The surface covered by this binder is mostly helical, with a patch of aromatic and aliphatic side chains, several glutamates and an adjoining loop. It belongs to an SCD domain-containing protein from Percomorphaceae.

The target sequence is: MFLECVRKPEAKINLYVWSSDVHPEIRSICAEELGRWMRLYSSVFLNDTYLKYMDWMSYDKIPDVRLKCVLGLQSLYGDPIVLPHLDLFTSRFKDRMISMTLDKDHEVALQTMKLLLLISK

The starting design, a 76-residue minibinder, is: MSDRDDRRDRRDRRDRLRRDIRLAYFELFHLFGPFVEAMREHGVDPEEAERAVERVYERVDDYAERLLEELDEEDR

The two are predicted to dock like this:
């Protein structure tokens, strides 16, 4: 429901262009920068609204977009200032993260395994 | 078949790429407008908030330049 609401109002124009295979690198850039903003501006972006963007992009059909999401999460879980704020996200998205250890793309799977080790401490 | 047909096809691909990139800029502007506003509402310096989003545009520019260079290299 949340992802559909967020996509439908703004994505009538954006979804058709951004779903094109021609420009997956633009989506990758956005995923990477959102991860940076969540760490650098955590008081602004580290909340359910923006963490759900990371979850949504983790289902992207292009492996590089999914990889940027995993790397962004690694950055968040590895930051002791940010870490205490991630409990709710972990409980909601743990199953998705576990499934990504079996991702068809080897690098996504590898980096997701590293993420889970980081979360488990 | 002819060099003229190949050149026309490559020009058409360049034109389509440029239109796609311009459309992507337009969509990114509308997408990230609320993000900039959220940064400002939480006290991020307005120039810093603008630079954060400008970084995205600069990276898209770099991507666009690489794609145009790749099309030029295919001509060689």
């Amino acid at each position: 429901m949340f992802l559909e609401c967020v996509r439908k109002p703004e994505a009538k124009i954006n979804l058709y262009v951004w779903s094109s295979d021609v420009h997956p690198e633009i989506r990758s850039i956005c995923a990477e920068e959102l991860g940076r903003w969540m760490r650098l501006y955590s008081s602004v972006f580290l909340n359910d609204t923006y963490l759900k963007y990371m979850d949504w992009m983790s289902y992207d059909k292009i492996p590089d977009v999914r990889l940027k999401c995993v790397l962004g999460l690694q950055s968040l879980y590895g930051d002791p200032i940010v870490l205490p704020h991630l409990d709710l996200f972990t409980s909601r998205f743990k199953d998705r993260m576990i499934s990504m250890t079996l991702d068809k793309d080897h690098e996504v799977a590898l980096q997701t395994m590293k993420l889970l080790l980081l979360i488990s401490k | 078949m002819s060099d003229r047909d190949d050149r026309r096809d490559r020009r058409d691909r360049r034109d389509r790429l440029r239109r796609d990139i311009r459309l992507a800029y337009f969509e990114l502007f509308h997408l990230f407008g609320p993000f900039v506003e959220a940064m400002r509402e939480h006290g991020v310096d307005p120039e810093e908030a603008e630079r954060a989003v400008e970084r995205v545009y600069e990276r898209v520019d770099d991507y666009a330049e690489r794609l145009l260079e790749e099309l030029d290299e295919e001509d060689r």

All structures and binding effects here are computational predictions, and none comes from experiment.

At the start, the binder's first helix lays F32, F35 and M39 on the hydrophobic patch around target W37. Its second helix pairs R55, R59 and R66 with target E33, E32 and E25. Each mutant is made from, and compared with, the best design so far, called the parent sequence. Residues belong to the binder unless marked as the target's.

What does L17→V + E27→K + A38→I + M39→L do to the first helix?

It is predicted to be strongly deleterious, and the binder can no longer be placed with confidence. The changes reverse the charge of E27, which lay against target V17, and put a branched side chain where flexible M39 fitted against target W37, Y41 and F45. Either could matter, while L17 and A38 only grazed the target.

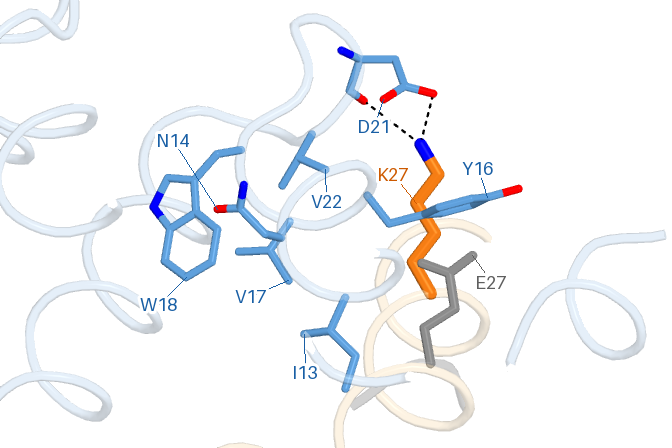
E27→K near target V17, W18 and D21, with the old side chain gray, the new one orange and target residues blue. Each close-up shows one of several predicted models, with close polar atoms joined by dashes; a bond that most other predictions lack is treated as absent in the text.

How does L23→D + E27→T + A52→G + R55→Y fare?

This mutant is far inferior by the score and has no reliable binding position. In the second helix, A52 touched target W37 and R55 formed a salt bridge with target E33. Glycine has no side chain to offer and tyrosine no positive charge, which may contribute alongside the two first-helix changes.

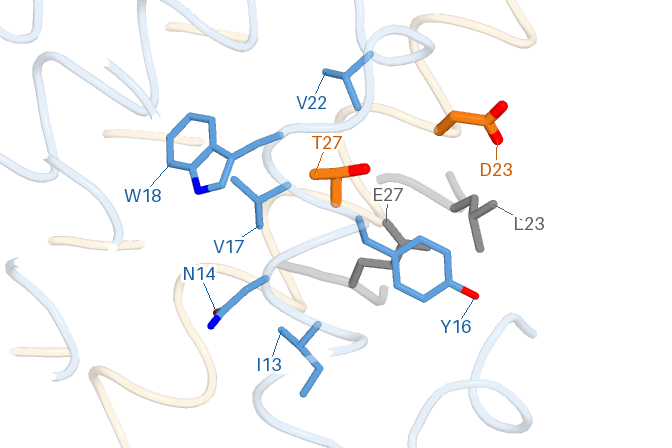
E27→T and L23→D, with target Y16, V17, W18 and V22.

What follows from L17→A + D20→E + E27→N + R55→H?

The modelled interface deteriorates sharply, and the binder shifts. D20 hydrogen-bonded to H23 in the target's loop, whereas the longer E20 only brushes it. H55 makes a hydrogen bond to target E33 in place of a salt bridge. N27 adds contact with target Y16, apparently too little to compensate.

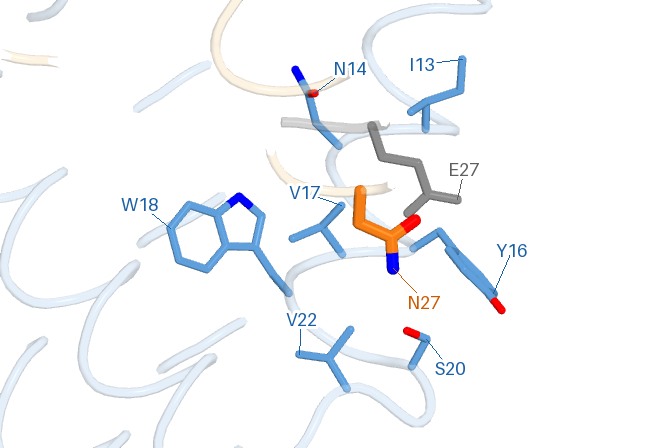
E27→N beside target Y16, V17 and W18.

How does L17→G + L28→Y + L31→M + A38→I compare?

It is inferior by the score. Along the first helix, position 28 trades target I26 for target C30, M31 finds no lasting partner, and I38 stays marginal. Glycine loses a slight contact with target H23 and may loosen the helix, but the contacts give no clear cause.

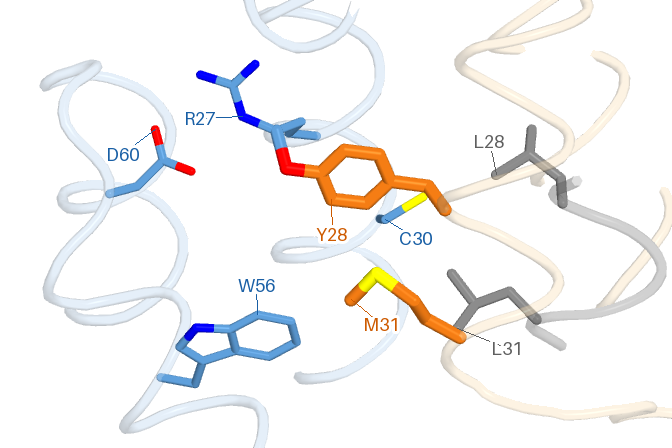
L31→M and L28→Y near target R27 and C30, with the old binder laid onto the new pose.

What is the effect of E27→N + H42→N?

The pair is predicted to be damaging. Both first-helix positions keep their partners, target V17 and V44 respectively, yet the binder moves and R66 loses its salt bridge to target E25. The cost may therefore arise away from the changed residues.

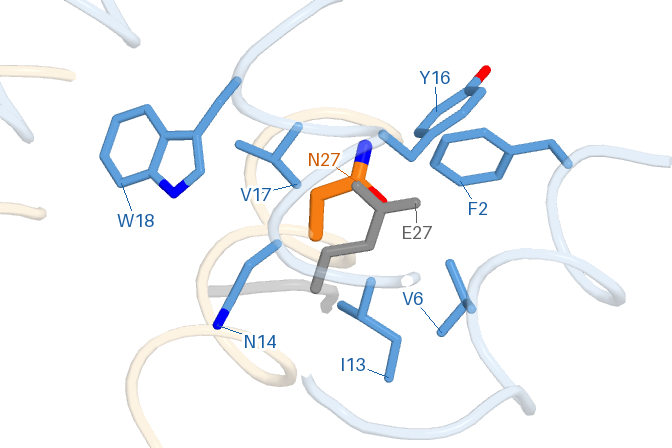
E27→N among target I13, Y16, V17 and W18.

What happens with A52→D + R59→K in the second helix?

The mutant is predicted to be severely damaging, with no dependable placement on the target. Aspartate brings a negative charge to a site that rested on target W37, near an acidic stretch. Lysine keeps the charge of R59, but may not span target E32 and E33 as arginine's broad tip did.

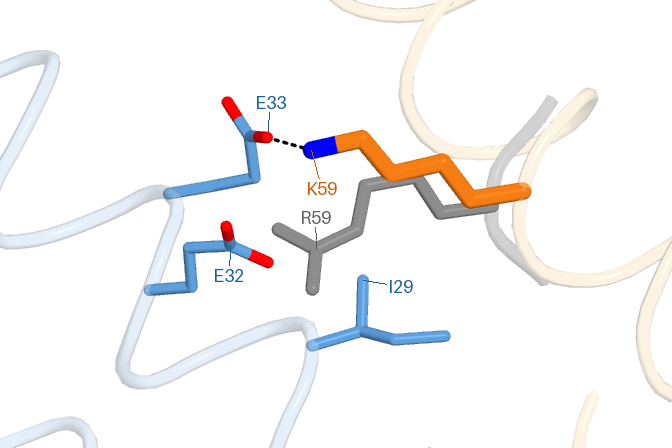
R59→K with target I29, E32 and E33.

And what of F35→A + R55→N + R59→K + Y63→P?

It is far inferior by the score, and the model cannot settle on a complex. Alanine removes the ring that sat among target L34, W37, F45, Y50 and Y53. Both arginines facing target E33 are replaced. Proline cannot make the hydrogen bond from Y63 to the backbone of target V22, and it tends to break helices. Any of these could be responsible.

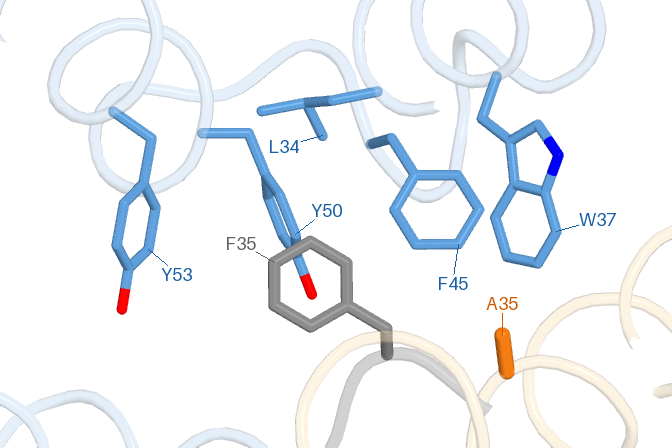
F35→A amid target L34, W37, F45, Y50 and Y53.

How does L28→A + L31→M + E47→D fare?

The modelled interface improves, and this mutant becomes the parent sequence. The binder shifts so that M31, where leucine had no steady partner, lies against target W18, V22 and C30. A28 still touches target I26, L23 and A24 reach target H23, and E27 now hydrogen-bonds to that histidine. The second helix gives up some packing, and D47 makes no lasting contact.

M31 found no partner when it came with Y28, so a small residue at 28 may let the first helix settle closer, though other changes also separate the two mutants.

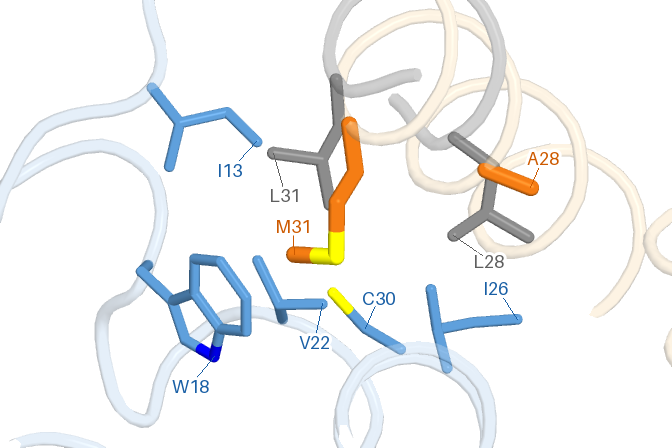
L31→M and L28→A near target W18, V22, I26 and C30, with the old binder laid onto the new pose.

What does E27→T + M31→I + E48→M + R55→M do?

It is predicted to be highly deleterious, leaving the binder's position uncertain. Methionines cannot reproduce the hydrogen bond from E48 to target Y41 or the salt bridge from R55 to target E33. In the first helix, the shorter, branched T27 and I31 may also fail to reach the target's loop.

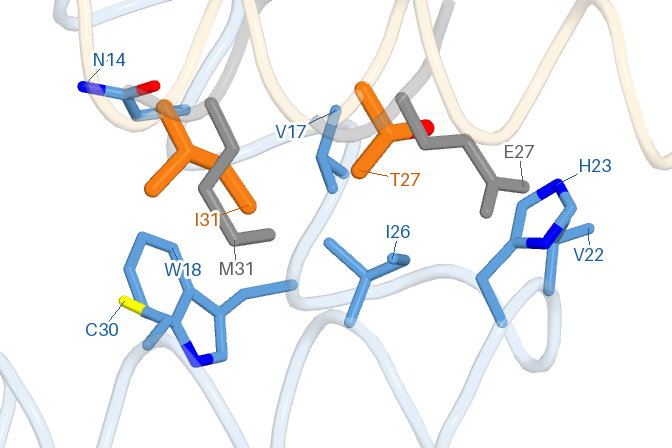
M31→I and E27→T, with target W18, V22, H23 and C30.

What comes of F26→Y + M39→K + R55→F + V60→L?

By the score it is much inferior, and no trustworthy complex emerges. Lysine puts a charge where M39 met the rings of target W37, Y41 and F45, while phenylalanine removes one opposite target E33. Both look like chemical mismatches. V60 rested on target I26 and F26 had no steady partner, but their share is unknown.

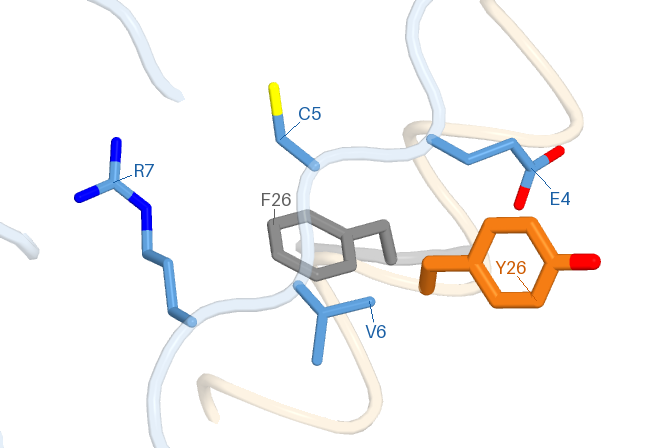
F26→Y near target E4, C5, V6 and R7, with the mutant laid onto the earlier design's pose.

How does the design respond to E27→K + R59→L + V60→T?

The modelled interface deteriorates greatly, to the point that its geometry is unreliable. Lysine cannot accept hydrogen bonds from target H23 as E27 can, and leucine cannot pair with target E32 and E33. Threonine adds a hydroxyl where V60 met the nonpolar target I26. The harm may thus come from both helices.

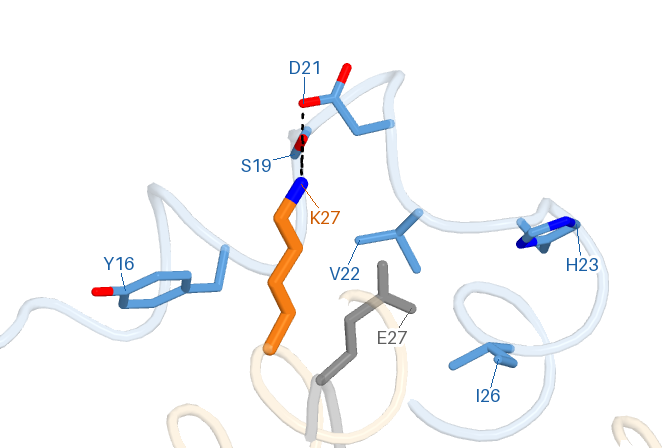
E27→K beside target V22, H23 and I26.

What about the first-helix neighbours F29→W + H30→N?

Together they are predicted to be deleterious. Neither original residue held a steady contact, and N30 makes none, but W29 reaches target C5 and P9. The binder shifts, with F32 gaining target E33 and A38 losing target F45. A new contact outside the main site may not repay the disturbance within it.

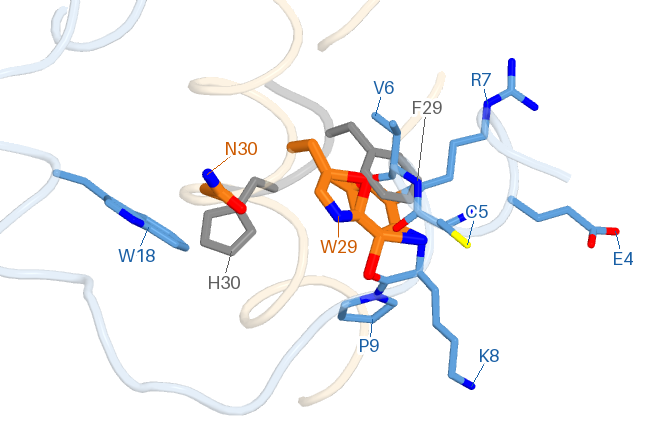
F29→W and H30→N, with target C5, P9 and W18.

What results from F29→W + F35→L + A38→S + V56→N?

This combination is predicted to be very damaging, and the binder finds no convincing position. Leucine offers less surface than F35 did to target W37, F45 and Y50. Serine and asparagine put polar groups where A38 touched target F45 and V56 touched target W37. Poorer coverage of the aromatic patch is a plausible cause.

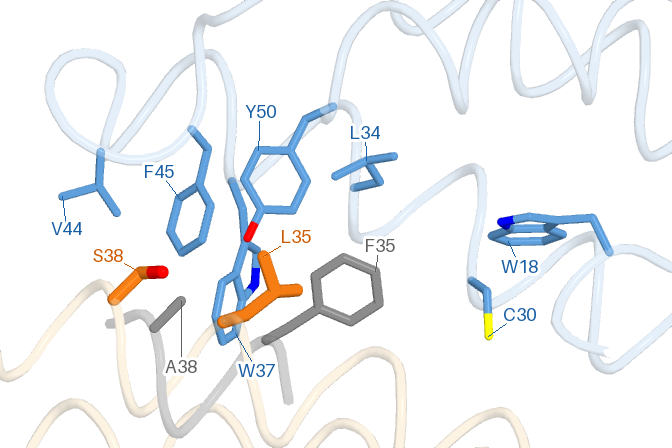
F35→L and A38→S near target W37, V44, F45 and Y50.

What does E48→Q + A52→N do in the second helix?

It is predicted to be beneficial, and both changes enter the parent sequence. N52 keeps alanine's contact with target W37 and adds hydrogen bonds to target R36, W37 and Y41, while Q48 loses its bond to that tyrosine. Elsewhere, H30 reaches target Y16 and M31 trades target W18 for target V17. The neutral amide at 52, able to donate and accept hydrogen bonds, seems suited to this site, although it is not tested alone.

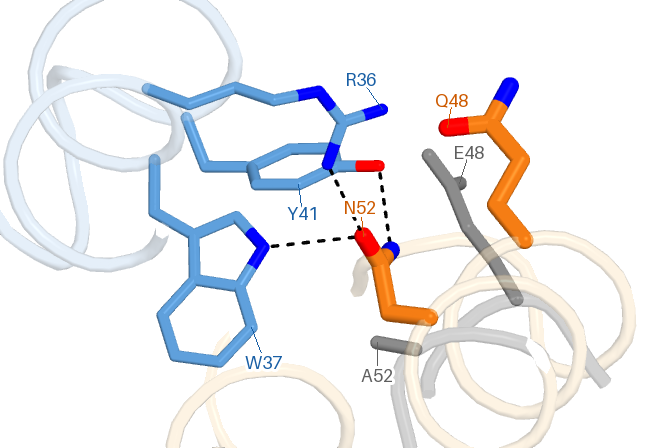
A52→N and E48→Q, with target R36, W37 and Y41.

How does A24→M + F32→I + H42→N + Q48→E compare?

It is superior by the score and becomes the parent sequence. E48 restores the hydrogen bond to target Y41. In the first helix, M24 and N42 keep their predecessors' partners, while the smaller I32 retains target W37 but leaves target I29 and C30. M31 returns to target W18, adding a backbone hydrogen bond, and V56 regains target E33. These gains may outweigh the lost packing, but no single change can take the credit.

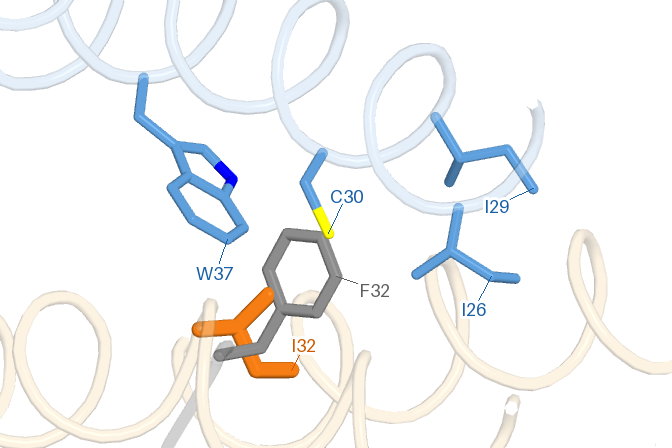
F32→I among target I26, I29, C30 and W37.

What happens with M31→F + E48→M + R55→H?

The modelled interface deteriorates. F31 lies against target V17, C30, E33 and W37, giving up methionine's hold on target W18 and V22. M48 touches target Y41 without a hydrogen bond, and H55 reduces the salt bridge with target E33 to a hydrogen bond. N52 gains a bond to target W37, which apparently does not offset these losses.

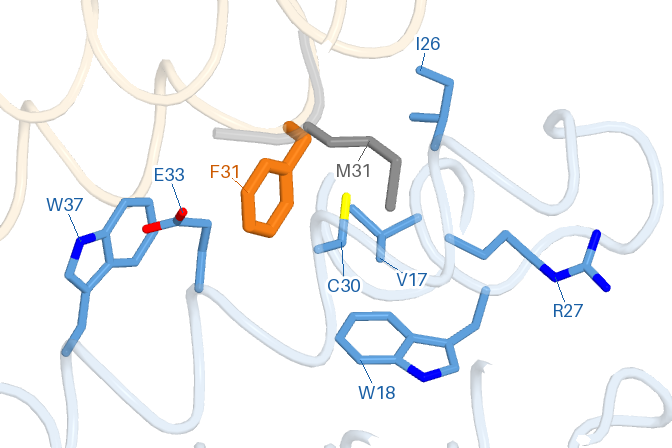
M31→F with target V17, W18, C30, E33 and W37.

What is the effect of F35→H + E48→R + N52→P + R66→M?

The mutant is predicted to be deleterious. H35 stays in the aromatic patch and hydrogen-bonds to target Y50, but loses target W18 and L34. In the second helix, R48 and M66 let go of target Y41 and E25 respectively, and P52 keeps packing but lacks asparagine's hydrogen bonds. M31 also loses its backbone bond to target W18, so the cost is probably shared.

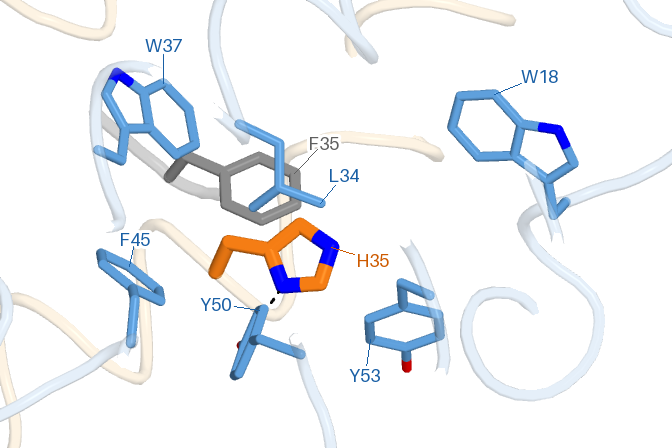
F35→H amid target W18, L34, W37, F45, Y50 and Y53.

Which design is best overall?

It is the parent sequence carrying A24→M + L28→A + L31→M + F32→I + H42→N + E47→D + A52→N. It is far superior to the start by the score, and its interface is predicted with confidence.

Its sequence is: MSDRDDRRDRRDRRDRLRRDIRLMYFEAFHMIGPFVEAMRENGVDPDEAERNVERVYERVDDYAERLLEELDEEDR

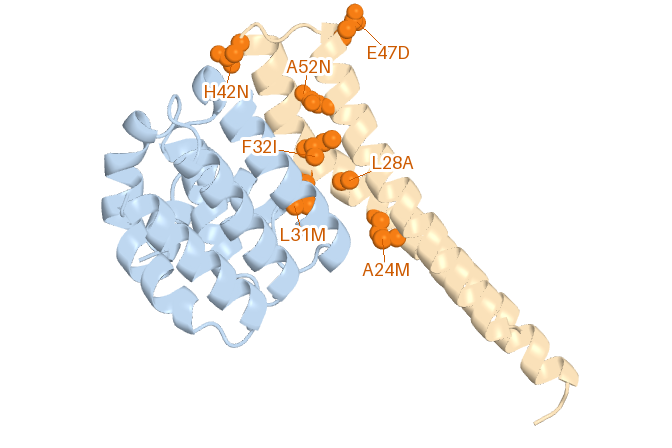
The whole final complex, with the target pale blue, the binder pale orange and side chains that differ from the start as orange spheres.

What does this target want from a binder?

The predictions favor hydrophobic side chains over target W37 and its aromatic neighbours: phenylalanine at 35 and methionine at 39, supported by I32, A38 and V56. Toward the target's loop, they favor glutamate at 27 to bond with target H23, and a flexible methionine at 31, accompanied by a small residue at 28, to reach target W18 and V22. On the second helix they favor polar partners, with E48 and N52 bonding to target Y41, and arginines at 55, 59 and 66 facing the target's glutamates.

Every mutant combines changes, so these preferences are inferences. The predictions argue against replacing E27 or R55, shrinking F35, putting a charge at 39 or 52, and introducing glycine or proline into the helices. They also give no support to adding bulk at 29 to reach beyond the main site.